# Mutating a minibinder against an HxlR family regulator

The target is an HxlR family transcriptional regulator from Mycobacteriaceae.

Target sequence: MKSASTPEVTDCCPDAFQWDRREDCEVRQILDRIADKWSLLIIALLDDGSMRFTELKRMIDGVSQRMLTVTLRQLERDGLVRRTVHPVVPPRVDYELTDLGRTLHETVQSLVLWTERHQADIAAARQQFDAAQAKASTGGHEQTRLRSP

Starting binder: PSDDEDELALVMALYLVRPLERRRRVGKVTDEEQDAAFAAADALIASTGSDAAPRLRRQYERLKRRFQQ

Predicted structure:
């Protein structure tokens, strides 16, 4: 009989990733939620009230039922979303932001407002970078390969 | 153009405008703030393909109509 595998202890906390070496892996996991499109969409949709699973799935184009289930479970595990089963026939399951989830929503909103405030400068910087990259790829790159001892 | 970039733009637009509904009910948003938020959100959405995230786009348009009343 094979038991469920136990993870082997290896170099689980490399020096380059101080967050993983500390007991504060939760900090890295929350930052991963900000980088996760599905989590951001769910948090945005739940800001104005609770929603059912099928409503969330319908509103989030391209999300599979499996991915939505996993993402909601992660958000619930992190204390950002609450799942409520209402005792009606048929049973209704609602998802809503917790108070902690609302503080994260406010944090993400502040980031979006920052990008909106600086949108023109960001766009100009991106265009300059892209133009410089195009020149480096076509015209100026071959001269740097001609080094001689 | 990336579908992920278009969806992100719609997410950002929602973060800009969905909170205005609560603030309007308690009198905490000026017309100038409202107009600025929708102008920014409109610009974000205009940068996306017309087929990107049709449900989120429909939700945005529904919210916008409520504020135009």
């Amino acid at each position: 009989m094979k038991s469920a595998s136990t993870p082997e202890v290896t170099d689980c906390c490399p020096d380059a990733f101080q967050w993983d070496r500390r007991e504060d892996c939760e900090v890295r996991q929350i930052l991963d939620r900000i980088a996760d499109k599905w989590s951001l969409l769910i948090i945005a949709l739940l800001d104005d009230g609770s929603m059912r699973f099928t409503e969330l799935k319908r509103m989030i184009d391209g999300v599979s039922q499996r991915m939505l289930t996993v993402t909601l479970r992660q958000l619930e595990r992190d204390g950002l979303v609450r799942r409520t089963v209402h005792p009606v026939v048929p049973p209704r399951v609602d998802y809503e932001l917790t108070d902690l989830g609302r503080t994260l929503h406010e944090t993400v909103q502040s980031l979006v407002l920052w990008t909106e405030r600086h949108q023109a400068d960001i766009a100009a910087a991106r265009q300059q970078f892209d133009a410089a990259q195009a020149k480096a790829s076509t015209g100026g790159h071959e001269q740097t390969r001609l080094r001689s001892p | 153009p990336s579908d992920d970039e278009d969806e992100l733009a719609l997410v950002m637009a929602l973060y800009l405008v969905r909170p205005l509904e609560r603030r309007r009910r308690v009198g905490k948003v000026t017309d100038e703030e409202q107009d600025a938020a929708f102008a920014a959100a409109d610009a974000l959405i205009a940068s996306t393909g017309s087929d990107a995230a049709p449900r989120l786009r429909r939700q945005y348009e529904r919210l916008k109509r409520r504020f135009q009343q």

All structures and outcomes here are computed predictions, untested by experiment.

## Arg18→Lys + Ala36→Ser + Gln59→Tyr

Q: Do these binder mutations improve complementarity with the target?

A: Yes, predicted binding improves, and this candidate becomes the current lead. On helix 1, Lys18 rests against target Ala44 and Leu45 without arginine's hydrogen bonds to their backbone. On helix 3, Tyr59 keeps glutamine's contact with target Met59 and adds Leu45, plausibly covering more hydrophobic surface. Position 36, on helix 2, still makes no lasting contact. No single mutation can take the credit.

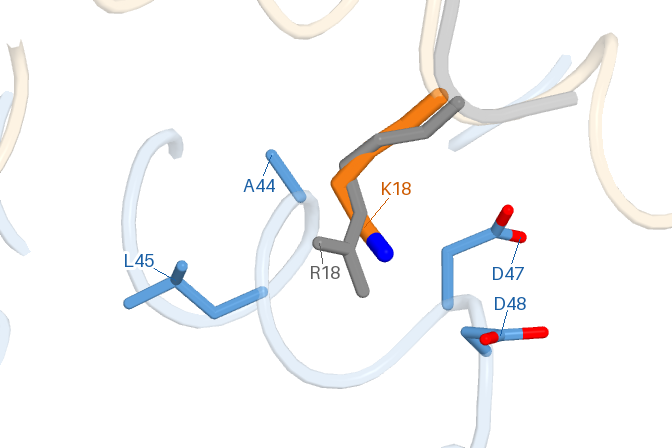
Arg18→Lys, with the old side chain gray, the new one orange, and target Ala44, Leu45, Asp47 and Asp48 blue. Throughout, dashed lines are the polar contacts of just the one model drawn; the text follows the consensus of the predictions, so the two can differ.

## Tyr15→His + Pro54→Lys

Q: Does this pair do anything to binding at all?

A: Yes, it weakens predicted binding. In the current lead, Tyr15 on helix 1 nestles among target Leu40, Ala44, His105, Val108, Gln109 and Val112, while Pro54 on helix 3 touches target Asp61. The candidate cannot be placed reliably, so blaming the lost tyrosine is an inference.

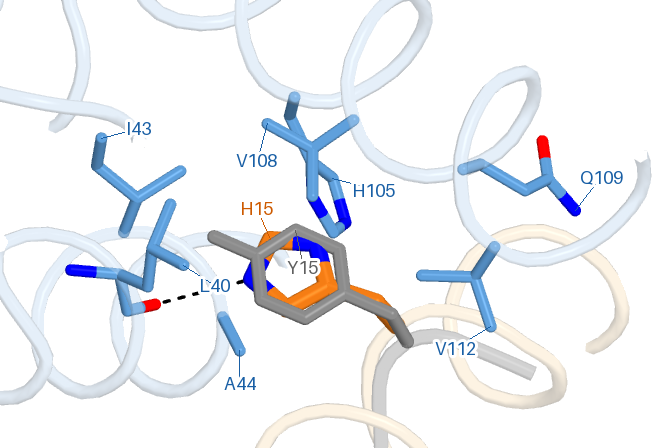
Tyr15→His among target Leu40, Ala44, His105 and Gln109.

## Arg25→Asn

Q: Suppose someone swaps in Asn25. Is that an upgrade?

A: No, the prediction is more of a wash. Neither side chain at this helix 1 position steadily engages the target, and Arg25 stays.

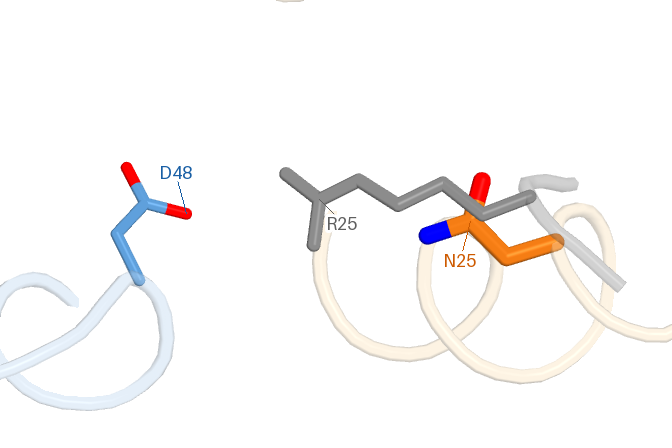
Arg25→Asn, shown with target Asp48.

## Ile45→Leu + Pro54→Glu + Tyr59→Gln

Q: Is binding impaired by this trio?

A: Yes, modelled binding suffers. Gln59 contacts target Met59, Ile60 and Asp61 but gives up Leu45, and Glu54 loses proline's contact with target Asp61, perhaps through charge repulsion. Binder position 45, on helix 2, stays off the interface.

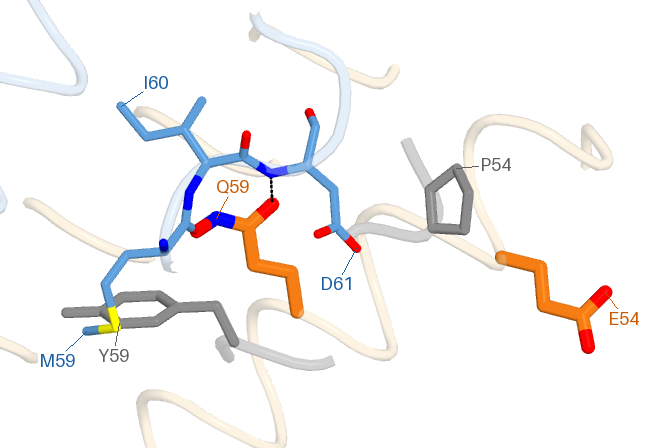
Tyr59→Gln + Pro54→Glu by target Met59, Ile60 and Asp61, with the old binder overlaid on the new pose.

## Val11→Thr + Met12→Ile + Pro54→Arg

Q: Does this candidate fit the target better?

A: No, predicted binding is essentially unchanged. On helix 1, Thr11 still meets target Leu40 and Leu41, and Ile12 still meets target Val112. Arg54 lets go of target Asp61, suggesting that proline's contact is dispensable.

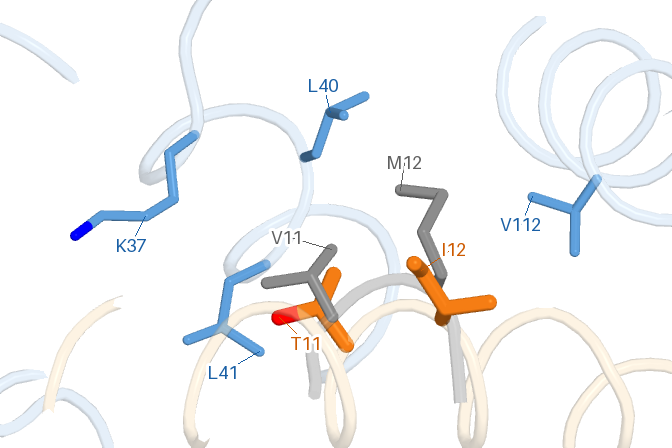
Val11→Thr + Met12→Ile with target Lys37, Leu40, Leu41 and Val112.

## Leu56→Phe + Tyr59→Arg

Q: Do these helix 3 mutations affect binding?

A: Yes, they are predicted to weaken it. Phe56 loses leucine's contact with target Leu41 and its backbone hydrogen bond to target Asp61. Arg59 only grazes target Leu45 and Met59, a greasy patch that probably suits a ring better than a charge.

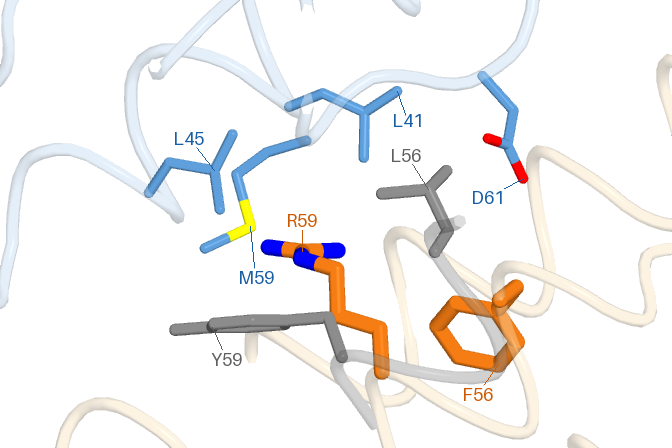
Leu56→Phe + Tyr59→Arg with target Leu41, Leu45, Met59 and Asp61.

## Leu16→Arg + Lys18→His + Arg25→Lys

Q: Would swapping all three into helix 1 be an upgrade?

A: No, computed binding stays about level. Arg16 keeps target Leu113 but trades Val112 for a salt bridge to Glu116. His18 leaves target Leu45, touches Asp47 and hydrogen-bonds to the Ala44 backbone. Binder position 25 remains uninvolved. Gains and losses may cancel.

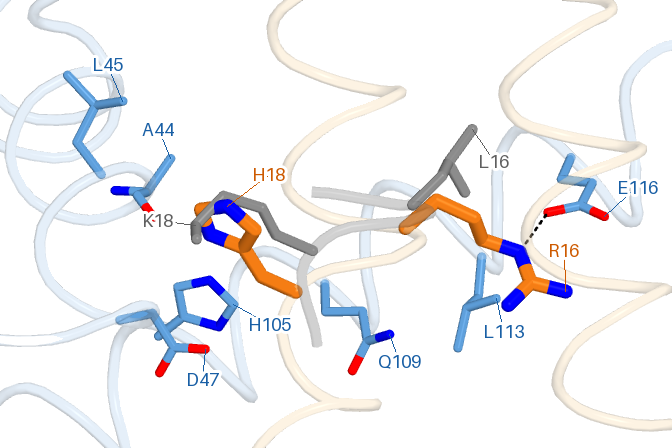
Leu16→Arg + Lys18→His with target Ala44, Asp47, Leu113 and Glu116.

## Leu56→Arg

Q: Does arginine here impair binding?

A: No, predicted binding is preserved. The backbone hydrogen bond to target Asp61 goes, but Arg56 still leans on target Leu41, its long carbon chain presumably standing in for leucine.

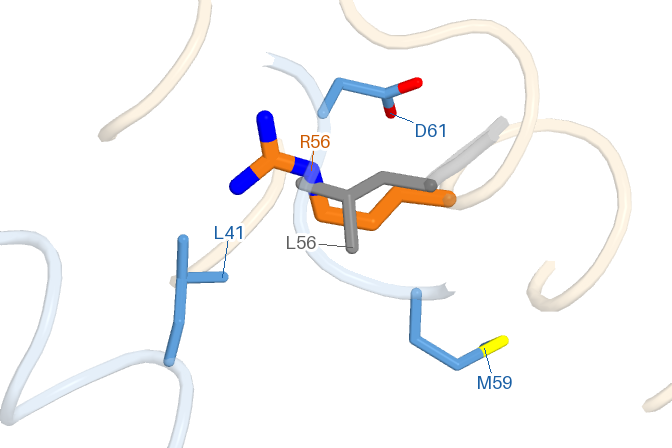
Leu56→Arg beside target Leu41, Met59 and Asp61.

## Tyr15→Lys

Q: Does Lys15 improve complementarity?

A: No, predicted binding worsens sharply, and no trustworthy bound arrangement emerges. Tyr15 spans two target helices and hydrogen-bonds to the backbone of target Leu40. A flexible, charged chain probably cannot replace a broad ring in that largely nonpolar pocket.

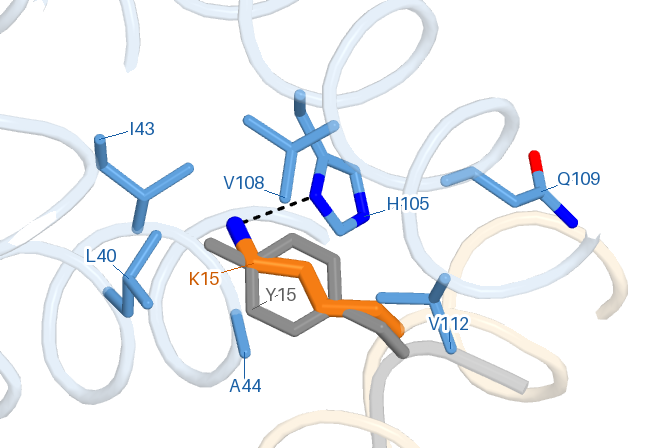
Tyr15→Lys among target Leu40, Ala44, Val108 and Val112.

## Pro19→Ala

Q: Does this helix 1 mutation make any difference?

A: Yes, it greatly strengthens predicted binding and becomes the current lead. Proline touches target His105 and Gln109, whereas alanine touches Gln109 and Leu113. Nearby, binder Tyr15 gains a hydrogen bond to target His105, and binder Lys18 a salt bridge to target Asp47. Proline lacks the backbone NH that a helix uses for hydrogen bonding, so alanine may let this stretch settle more favorably.

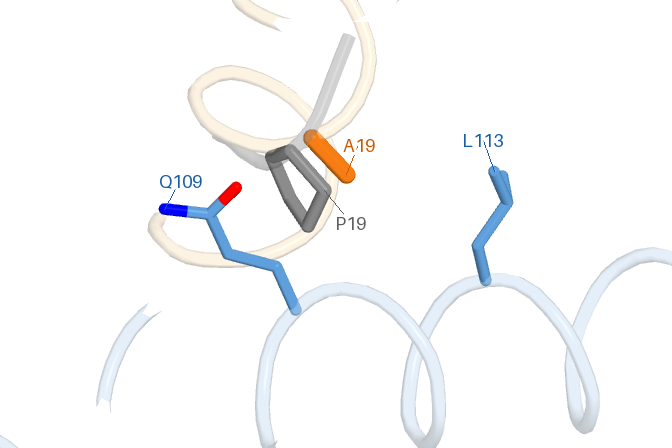
Pro19→Ala by target Gln109 and Leu113, with the old binder overlaid on the new pose.

## Lys18→Leu

Q: Suppose leucine replaces this lysine. Is that an upgrade?

A: No, it is a large predicted downgrade. Lys18 now forms salt bridges with target Asp47 and Asp48, touches Gln109 and Ala44, and hydrogen-bonds to the latter's backbone. Leucine keeps only the packing against target Ala44. Leaving the acidic pair without this positive partner is the likely cost.

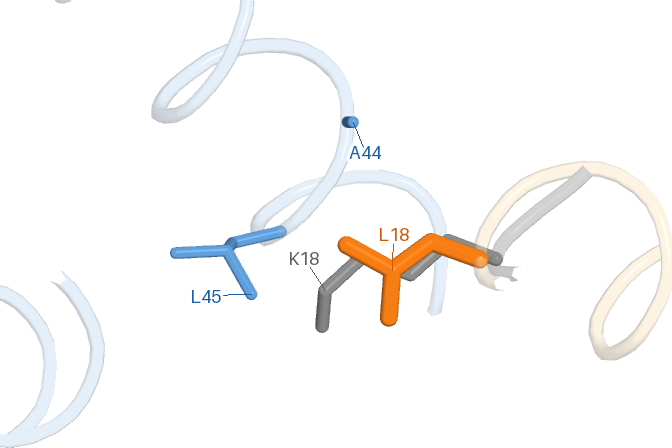
Lys18→Leu by target Ala44 and Leu45, with the old binder overlaid on the new pose.

## Met12→Ile + Lys18→Leu

Q: Is binding impaired when Ile12 accompanies Leu18?

A: Yes, it is predicted to be weaker than the current lead's. Leu18 touches target Ala44 and Asp47 but cannot form lysine's salt bridges, and Ile12 only brushes target Val112, where methionine packs. Binder Tyr15 and Tyr59 also lose hydrogen bonds.

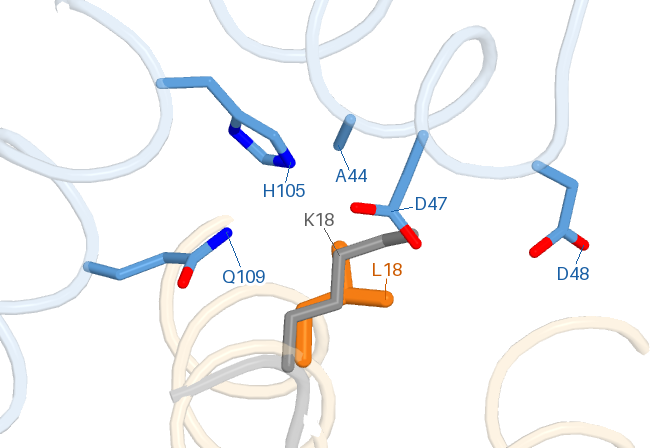
Lys18→Leu with target Ala44, Asp47 and Asp48.

## Glu7→Leu + Ala53→Gln

Q: Does this pair improve the fit at the interface?

A: Yes, modelled binding improves, and both mutations join the current lead. On helix 1, Leu7 gives up a salt bridge to target Lys37 but still lies against Lys37 and Trp38, whose carbon-rich surfaces may suit leucine. In the loop before helix 3, Gln53 keeps alanine's contact with target Asp61 and adds a hydrogen bond to its backbone. Either mutation could be responsible.

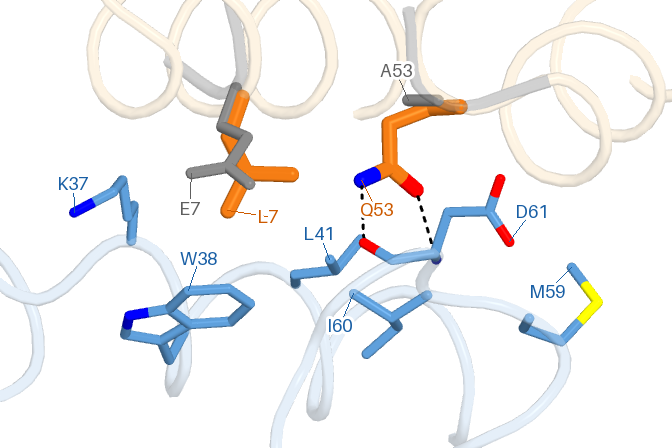
Glu7→Leu + Ala53→Gln with target Lys37, Trp38 and Asp61.

## Arg23→Trp + Ala40→Lys + Gln53→His

Q: Do these three change binding at all?

A: Yes, computed binding weakens. On helix 1, Trp23 replaces a like-charge encounter with target Arg117 by packing against Ser110, Leu113 and Arg117. On helix 2, Lys40 turns a simple contact with target Glu116 into a salt bridge. However, His53 loses the hydrogen bond to target Asp61, and binder Tyr15 and Leu16 shed some packing. These losses may outweigh the gains.

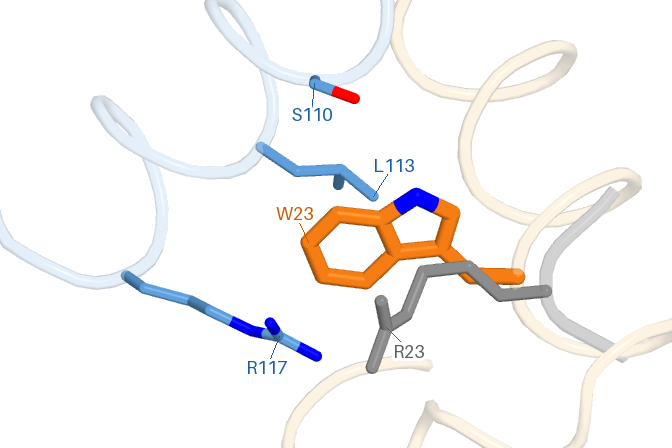
Arg23→Trp with target Ser110, Leu113 and Arg117.

## Ala19→Gly + Arg58→Glu

Q: Would swapping in this pair be a step up?

A: No, it is predicted to be roughly a wash. Gly19 nearly loses alanine's contacts with target Gln109 and Leu113, while binder Leu20 picks up the latter. Position 58, on helix 3, has no steady target partner either way.

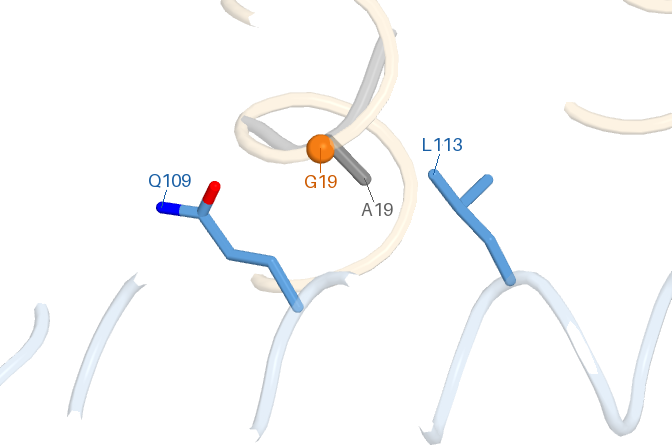
Ala19→Gly beside target Gln109 and Leu113.

## Ala19→Gly

Q: Is binding impaired by the glycine alone?

A: Yes, predicted binding drops steeply. Gly19 merely skims target Asp47, His105 and Gln109, and binder Tyr15 and Lys18 lose hydrogen bonds to target His105 and Ala44, respectively. Glycine may loosen the helix, but any such cost depends on context: the contacts do not explain why it is tolerated alongside binder Glu58.

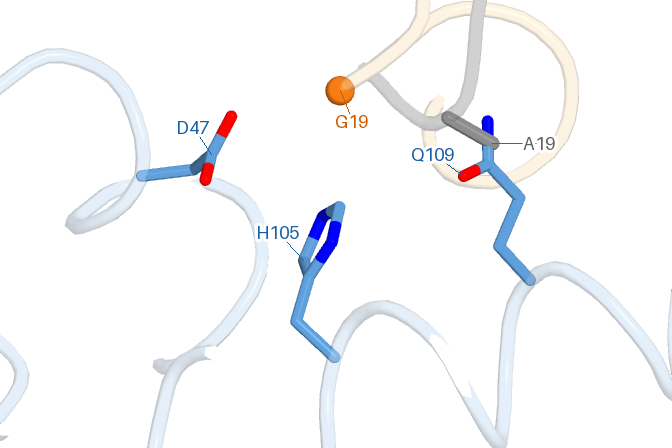
Ala19→Gly by target Asp47, His105 and Gln109, with the old binder overlaid on the new pose.

## Val11→Thr

Q: Does Thr11 by itself improve complementarity?

A: No, expected binding hardly moves, so Val11 stays. Threonine keeps the contact with target Leu41 and adds Leu40, and its valine-like branched shape probably makes it an even exchange.

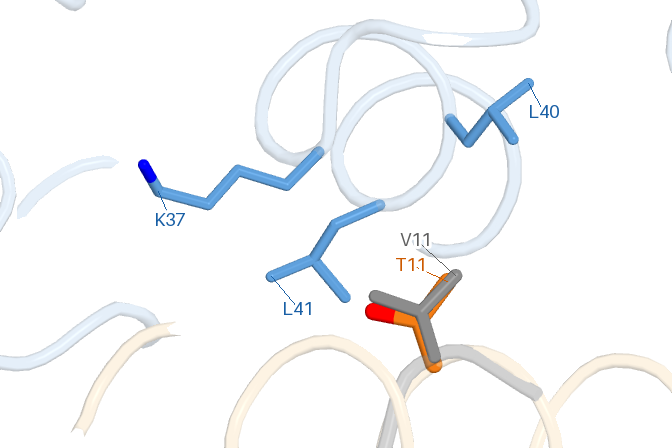
Val11→Thr with target Lys37, Leu40 and Leu41.

## Ala37→Asn

Q: Does this helix 2 mutation do anything to binding?

A: Yes, it weakens predicted binding. Alanine just reaches target Glu116, and asparagine only grazes that residue and Leu113. Binder Tyr15 and Arg22 lose hydrogen bonds elsewhere, suggesting an indirect shift that the local contacts do not explain.

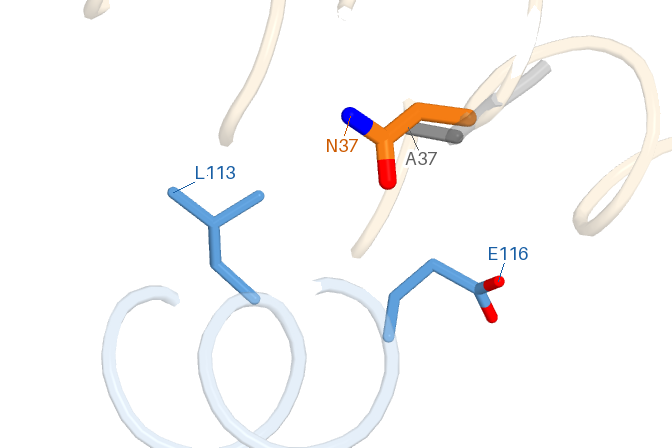
Ala37→Asn near target Leu113 and Glu116.

## The resulting design

The best design overall carries Glu7→Leu + Arg18→Lys + Pro19→Ala + Ala36→Ser + Ala53→Gln + Gln59→Tyr. Its interface is confidently modelled, and it is predicted to bind far better than the starting binder.

Final sequence: PSDDEDLLALVMALYLVKALERRRRVGKVTDEEQDSAFAAADALIASTGSDAQPRLRRYYERLKRRFQQ

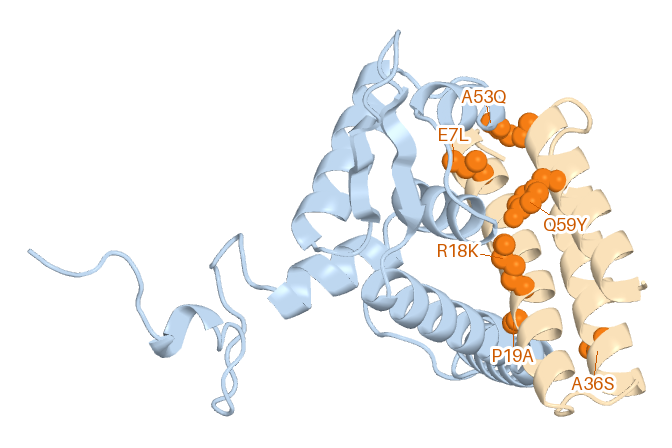
The final complex, with the target pale blue, the binder pale orange, and side chains that differ from the start as orange spheres.

## What this target wants from a binder

The predictions favor an interface built around binder helix 1. Tyr15 fills the pocket lined by target Leu40, Ala44, His105, Val108, Gln109 and Val112. Lys18 offers a positive charge to target Asp47 and Asp48. Small, helix-friendly Ala19 sits against target Gln109 and Leu113, and gives the only gain traced to a single mutation.

Around this center, they favor aromatic Tyr59 over target Leu45 and Met59, hydrogen-bonding Gln53 at target Asp61, and nonpolar Leu7 against target Lys37 and Trp38, although each is tested only in combination. Binder position 11 accepts valine or threonine, and position 56 leucine or arginine, all of which reach target Leu41.

The predictions argue against histidine or lysine at binder position 15, leucine at 18, proline at 19 and asparagine at 37, with the histidine judged only as part of a pair. Glycine at 19 is risky. New contacts at the edge appear to be a poor bargain when the packing around binder Tyr15 loosens with them.